# Nanobody substitutions against a bacterial DUF3990 domain-containing protein

Target, a DUF3990 domain-containing protein: MFKTKSYHGTSPQIVSNIFLHGISVSLGGGELGQGFYTGEHLHEAKAWAYQKTKSKKDNVIEFEHNDEDILDLNIEELNHSQANIKRYELKRTNQTRTYLFNVDLVWSPIVGTDRVSGIQYKWESTISETLLNDPVQTTKTII

Starting nanobody (both chains numbered sequentially): QVQLVESGGGLVQPGRSLRLSCAASGYLVSKGRSAWYRQAPGKQRELVASILRRGLTSYADSVKGRFTISRDNGKNTVYLQMNSLKPEDTAVYYCNVNREEYWGQGTQVTVSS

Structure prediction before any mutation:
Amino acid sequence: MFKTKSYHGTSPQIVSNIFLHGISVSLGGGELGQGFYTGEHLHEAKAWAYQKTKSKKDNVIEFEHNDEDILDLNIEELNHSQANIKRYELKRTNQTRTYLFNVDLVWSPIVGTDRVSGIQYKWESTISETLLNDPVQTTKTII
Amino acid sequence: QVQLVESGGGLVQPGRSLRLSCAASGYLVSKGRSAWYRQAPGKQRELVASILRRGLTSYADSVKGRFTISRDNGKNTVYLQMNSLKPEDTAVYYCNVNREEYWGQGTQVTVSS
């Protein structure tokens, strides 16, 4: 069975809170709006977590899914141009914590910095949240 | 050619129950995500309940504990059991299969005294 991995870099305190209370897609935000964000590359998540918190330890969550579950989601895929346009629009209109594409998952290049060239995953629906929080369907590991 | 036929809507008093059905032809509901959406006048359509191909279910916060999505693969039908109905549940309910691709025509649910 093919598995998909993605990474969320944050503070150790937020990592602990996620394991205790779960993920809420409605409380998150970022350059593409309201949602929970993960990235495809571990080293970028670790670097981001270190730069934000100065912690080198317990600062990244690895998510591992069966890709059949991911393929069952409604996915919006953006190219660099689309992502840049949306980022500027949301920043100008103060929607980085409210905008929804009205899909389950947004697959997009990371465009807010030149230091990163990977893909980000924005999880924004109730079924995405349920999938991320289901310990049978999604393995979470602290790194 | 895929067709979805919705039934079970109607006018009911608050606190009562309805069961919506979505019978599919030309597509096997066992092959992918099925969902129920609703749209009230002047509002955007919202996701009410989903069931994934492998059986994982999810619900909008406003309906958790009251609504249940289910699927009968033998009858190729998706259901929404709606209990403890409230006036705020009044909307046209749409069946959706295959991740937004196929939609029913909608069935009206009206909850009023």

All structures here were modelled, so every binding effect is a prediction rather than a measurement.

## CDR2 and the target's acidic patch

Round 1 combined R53E and Y59Q in CDR2. Arg53 had a salt bridge to target Glu68 and a backbone hydrogen bond to Asp72, while Tyr59 grazed target Thr126. Following these substitutions, predicted binding was much weaker. No reliable binding mode emerged, plausibly because glutamate brought negative charge to an already acidic patch.

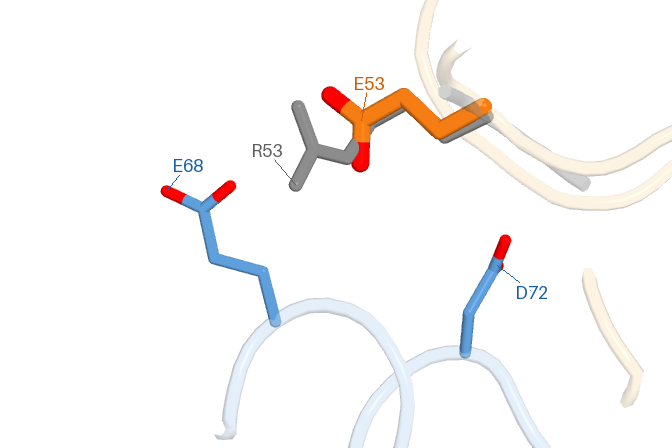
R53E overlaid on the earlier pose near target Glu68 and Asp72, with the old side chain gray, the new one orange and target residues blue. Each close-up shows one of several predicted models, with close polar atoms joined by dashes; the text goes by what most predictions agree on, which may be fewer bonds.

Round 2 tried L52D, R54Y and S58T. On the target, Leu52 lay against Asp72 and Ile127, Arg54 paired with Glu68 and Asp69, and Ser58 hydrogen-bonded to Thr126 and Thr130. The variant was expected to bind far less tightly than the starting design. Its placement was uncertain, but removing a cation and adding an anion probably suited these carboxylates poorly.

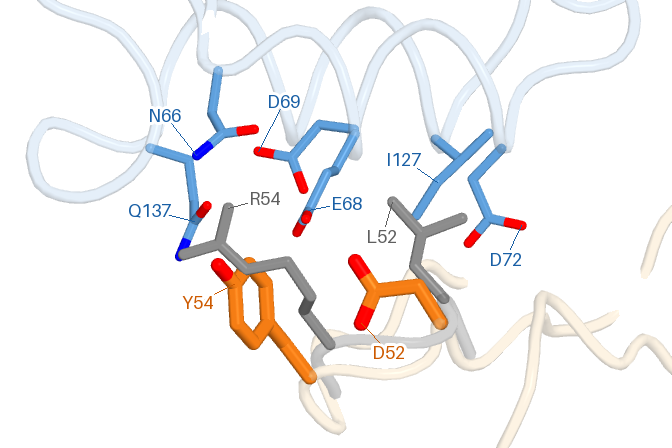
R54Y and L52D overlaid on the earlier pose near target Glu68, Asp69, Asp72 and Ile127.

Round 3 changed Leu52, Arg53 and Ser58, with those same starting contacts, through L52M, R53L and S58T. Per the model, affinity probably fell sharply. Again the complex could not be modelled convincingly. Leucine could not replace the salt bridge to target Glu68, although either companion substitution might also have hurt.

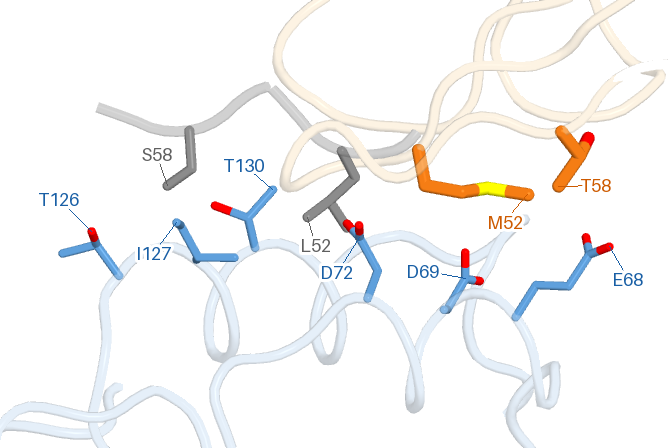
L52M and S58T near target Asp72, Thr126, Ile127 and Thr130.

## The edge of CDR1 and the target's Thr126 helix

Round 4 paired G32P in CDR1 with Y59L. Gly32 and Tyr59 only brushed target Asp72 and Thr126, respectively. With these changes, the binder appeared to bind about as tightly in the model, and the starting sequence remained the working design. Both replacements stayed peripheral. Arg54 lost its bridge to target Glu68 and Ser58 its bond to the Thr126 backbone, perhaps offset by new packing with target Asn66 and Gln137.

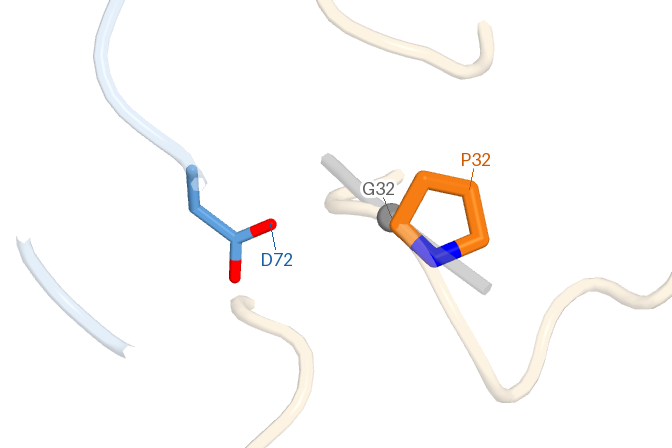
G32P beside target Asp72.

Round 5 introduced L56F and T57R. Leu56 nestled against target Ile127, Thr130 and Leu131, and Thr57 skimmed the same helix. Predicted affinity dropped far below the working design's. There was no dependable structure to inspect, but phenylalanine may have been too bulky for leucine's spot.

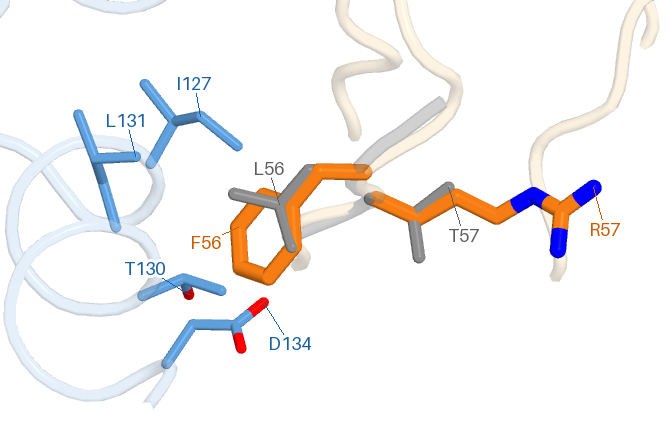
L56F and T57R overlaid on the earlier pose near target Ile127, Thr130 and Leu131.

Round 6 brought G32S, S58A and, in CDR3, E100K. Gly32 grazed target Asp72, Ser58 hydrogen-bonded to target Thr126 and Thr130, and Glu100 rested on target Asn74. Following these substitutions, predicted binding was much stronger, and this became the working design. Lys100 kept the Asn74 contact and added a salt bridge to target Glu76. Ala58 sat against target Thr126 and Ile127 without serine's hydrogen bonds, and Ser32 remained marginal. Charge reversal beside Glu76 was an attractive explanation, though it was not tested alone.

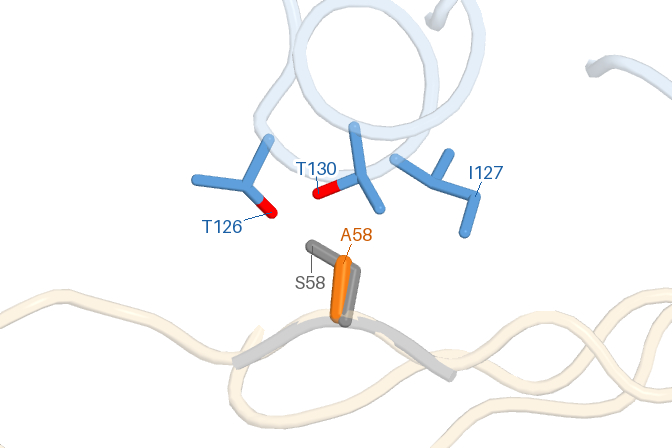
S58A beside target Thr126, Ile127 and Thr130.

## Charged contacts and their neighbours across the loops

Round 7 tested R33Y and K100N. Arg33 in CDR1 had a backbone hydrogen bond to target Asp72 and a salt bridge to Asp104, while Lys100 engaged target Asn74 and Glu76. The variant was predicted to bind less tightly than the working design. Tyr33 merely leaned on Asp72, and Asn100 made no lasting contact. Losing those charge pairs probably outweighed a new one between Arg53 and target Asp72, which came as Arg53 gave up its Glu68 bridge.

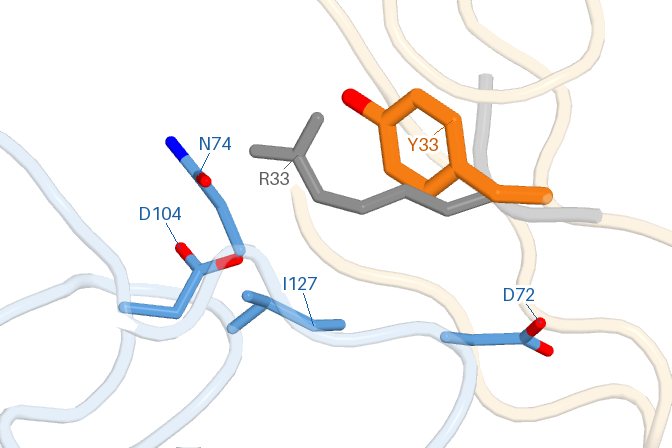
R33Y near target Asp72, Asn74 and Asp104.

Round 8 made S34T and T57A. Ser34 in CDR1 had no persistent target contact, and Thr57 only brushed target Ile127 and Thr130. Per the model, affinity probably fell steeply. The replacements were just as uninvolved, so direct contacts did not explain the loss. Arg54 and Arg99 lost hydrogen bonds to target Gln137 and Leu71, respectively, hinting at an effect on loop shape.

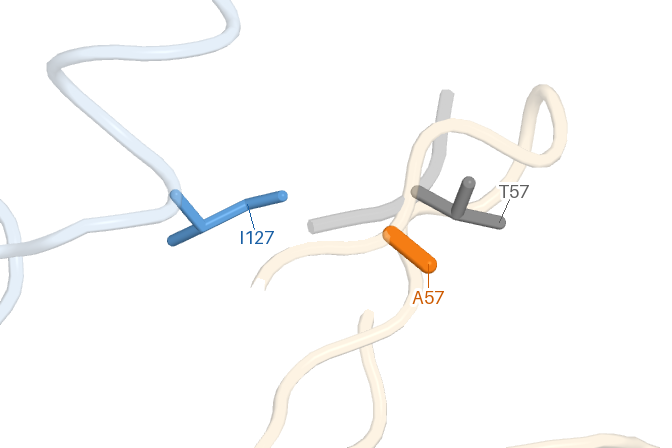
T57A beside target Ile127.

Round 9 combined R33S, R53H and K100M, replacing the partners of target Asp104, Glu68 and Glu76, respectively. With these substitutions, the modelled binder appeared to bind far less tightly. Ser33 and His53 still hydrogen-bonded to target Asp72, and Met100 still touched target Asn74, but the salt bridges were gone. Neutral contacts seemed a poor replacement for complementary charge.

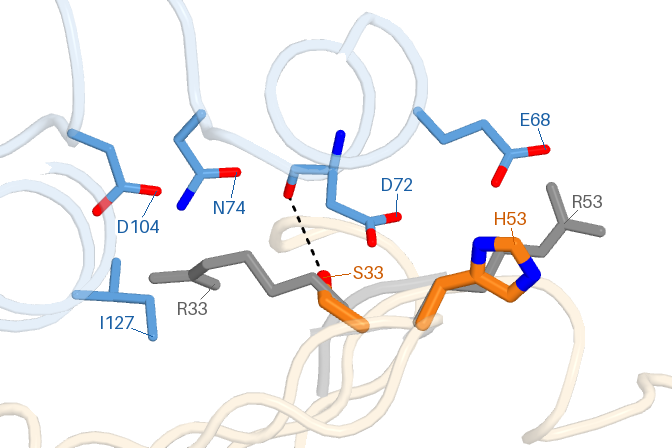
R53H and R33S near target Glu68, Asp72 and Asp104.

Round 10 paired R53H with Y59S. Arg53 bridged to target Glu68, and Tyr59 grazed target Thr126. Predicted affinity was diminished relative to the working design. His53 hydrogen-bonded to Glu68, and Ser59 gained a backbone hydrogen bond to Thr126. Histidine is mostly uncharged at neutral pH, so it probably offered the carboxylate less than arginine had.

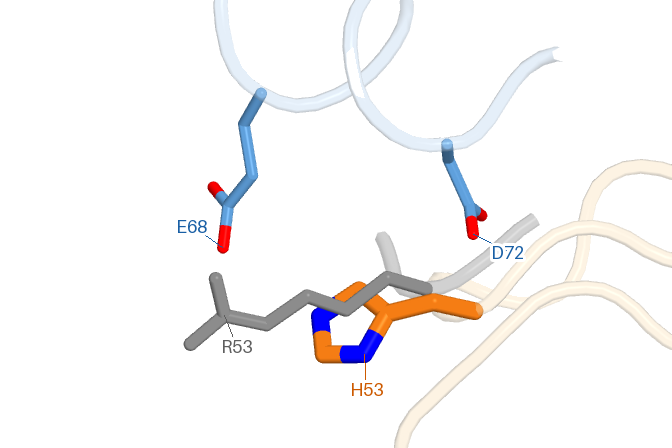
R53H near target Glu68 and Asp72.

## The rim and core of the CDR2 contact

Round 11 introduced T57K and N98Y. Thr57 skimmed target Ile127 and Thr130, while Asn98 in CDR3 had no stable contact. Following these changes, predicted binding was stronger, and both entered the working design. Lys57 remained marginal and Tyr98 did not engage the target, leaving the gain unexplained by their contacts. Extra positive charge near an acidic surface might have helped.

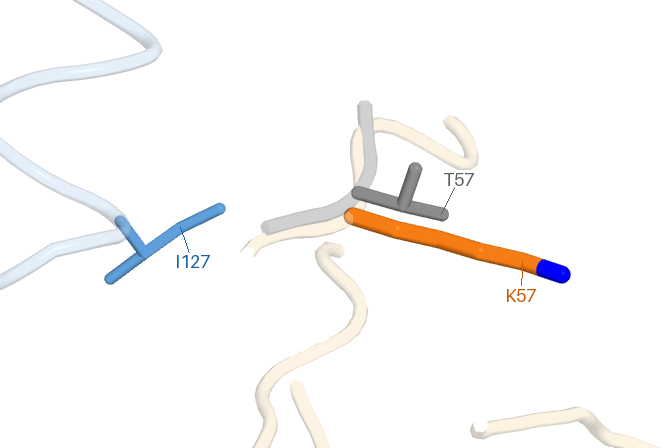
T57K beside target Ile127.

Round 12 tried S32R, L56F and Y59H. Ser32 and Tyr59 brushed target Asp72 and Thr126, and Leu56 sat on target Ile127, Thr130 and Leu131. The variant was expected to bind much less tightly than the working design. Arg32 gained a salt bridge to Asp72 and a hydrogen bond to the target's Leu71 backbone, and His59 stayed peripheral. Phe56 kept Leu131 but traded Ile127 and Thr130 for target Asp69 and Gln137. As in round 5, a poorly fitting ring was a suspect.

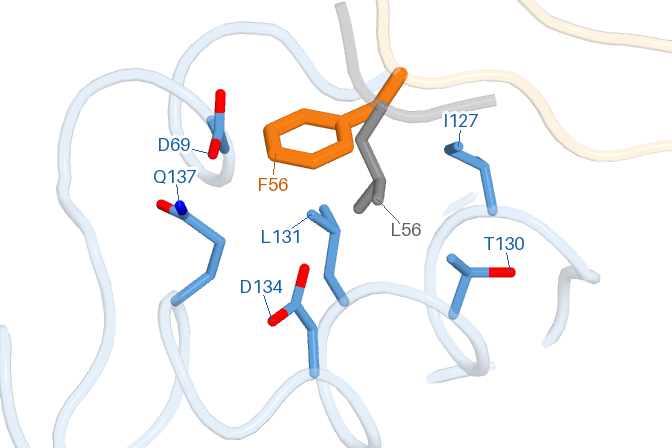
L56F near target Asp69, Ile127, Thr130, Leu131 and Gln137.

Round 13 made R54N and K57N. Arg54 paired with target Glu68 and Asp69 and hydrogen-bonded to Gln137, while Lys57 grazed the target's Ile127 and Thr130. Per the model, affinity probably dropped sharply. No credible arrangement was found. Both changes removed positive charge, and short, neutral asparagine was unlikely to take over Arg54's role.

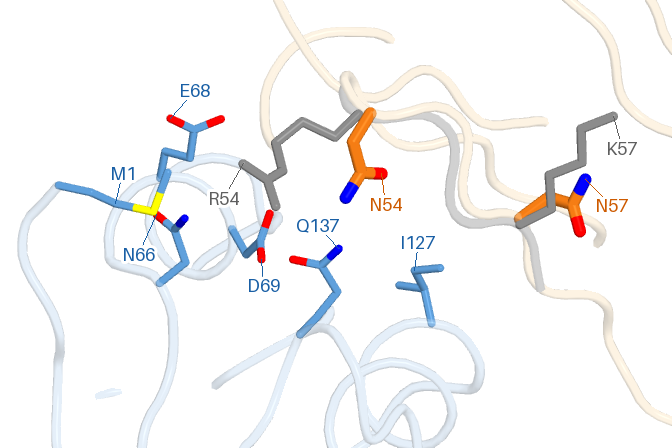
R54N and K57N overlaid on the earlier pose near target Glu68, Asp69, Ile127 and Gln137.

Round 14 combined L28T in CDR1 with Y59V. Leu28 had no regular target contact, and Tyr59 brushed target Thr126. With these substitutions, the binder appeared to bind more tightly in the model, and both were kept. Thr28 remained uninvolved, while Val59 formed a backbone hydrogen bond to Thr126. Leu52 also reached target Leu73, and Lys100 hydrogen-bonded to target Asn74. Valine's preference for extended backbones may have helped, but Ser59 had made the same bond in round 10, so the bond alone guaranteed nothing.

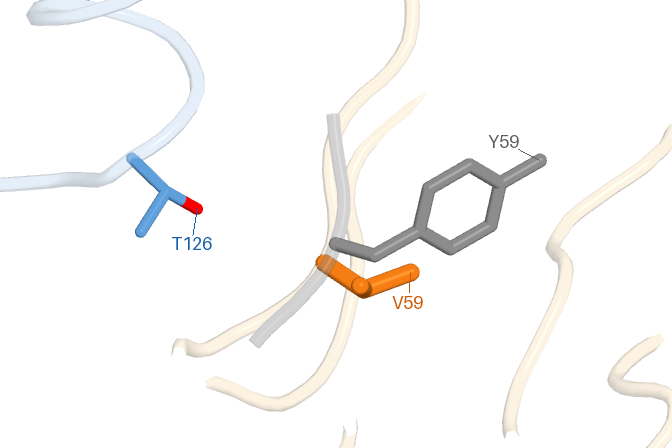
Y59V beside target Thr126.

Round 15 tested S32R, L52Y and L56N. On the target, Ser32 grazed Asp72, Leu52 lay against Leu73 and Ile127, and Leu56 covered Thr130 and Leu131. Predicted affinity fell far below the working design's. The binder shifted: Tyr52 hydrogen-bonded to target Asp104, Arg33 lost its bridge to that residue, and framework bonds to target Asn74 and Asn102 disappeared. Arg32 and Asn56 made only glancing contact. New salt bridges to target Asp69 and Glu77 apparently could not repay these losses and the disrupted hydrophobic fit.

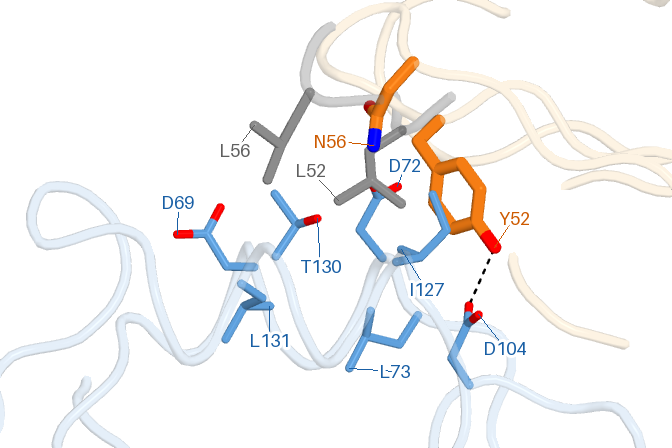
L52Y and L56N near target Leu73, Asp104, Ile127, Thr130 and Leu131.

## The whole interface

The best design came from round 14 and carried L28T, G32S, T57K, S58A, Y59V, N98Y and E100K. Its interface was modelled confidently, and it was predicted to bind much more strongly than the start.

Its sequence: QVQLVESGGGLVQPGRSLRLSCAASGYTVSKSRSAWYRQAPGKQRELVASILRRGLKAVADSVKGRFTISRDNGKNTVYLQMNSLKPEDTAVYYCNVYRKEYWGQGTQVTVSS

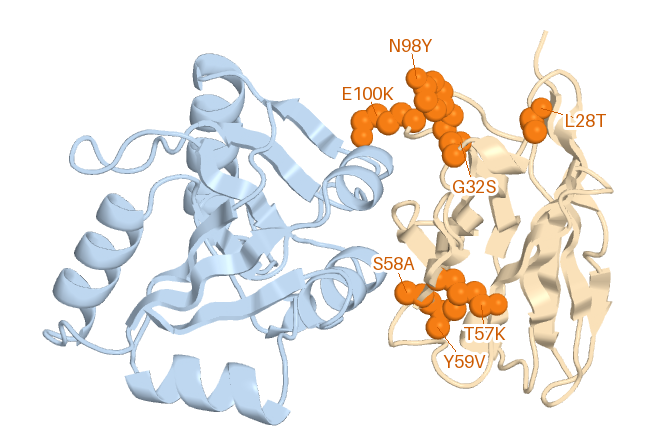
The final complex, with the target pale blue, the binder pale orange and side chains that differ from the start as orange spheres.

The predictions favored positive side chains facing the target's carboxylates: binder Arg33 with Asp104, Arg53 with Glu68, Arg54 with Asp69 and Lys100 with Glu76. They also favored compact aliphatic residues, binder Leu52, Leu56 and Ala58, over the target surface formed by Leu73, Thr126, Ile127, Thr130 and Leu131. Hydrogen bonds completed the interface, from binder Arg33 and Arg53 to target Asp72, Tyr37 to Asn74, Arg45 to Asn102, Val59 to Thr126 and Arg99 to Leu71.

Substitutions always came in groups, so individual preferences remain inferences. With that caveat, the predictions argued against neutral or acidic replacements for those charged residues, and against aromatic or polar side chains at binder positions 52 and 56. Positive charge was no universal remedy, since both Arg32 variants fared poorly, and even peripheral changes such as S34T with T57A could be costly.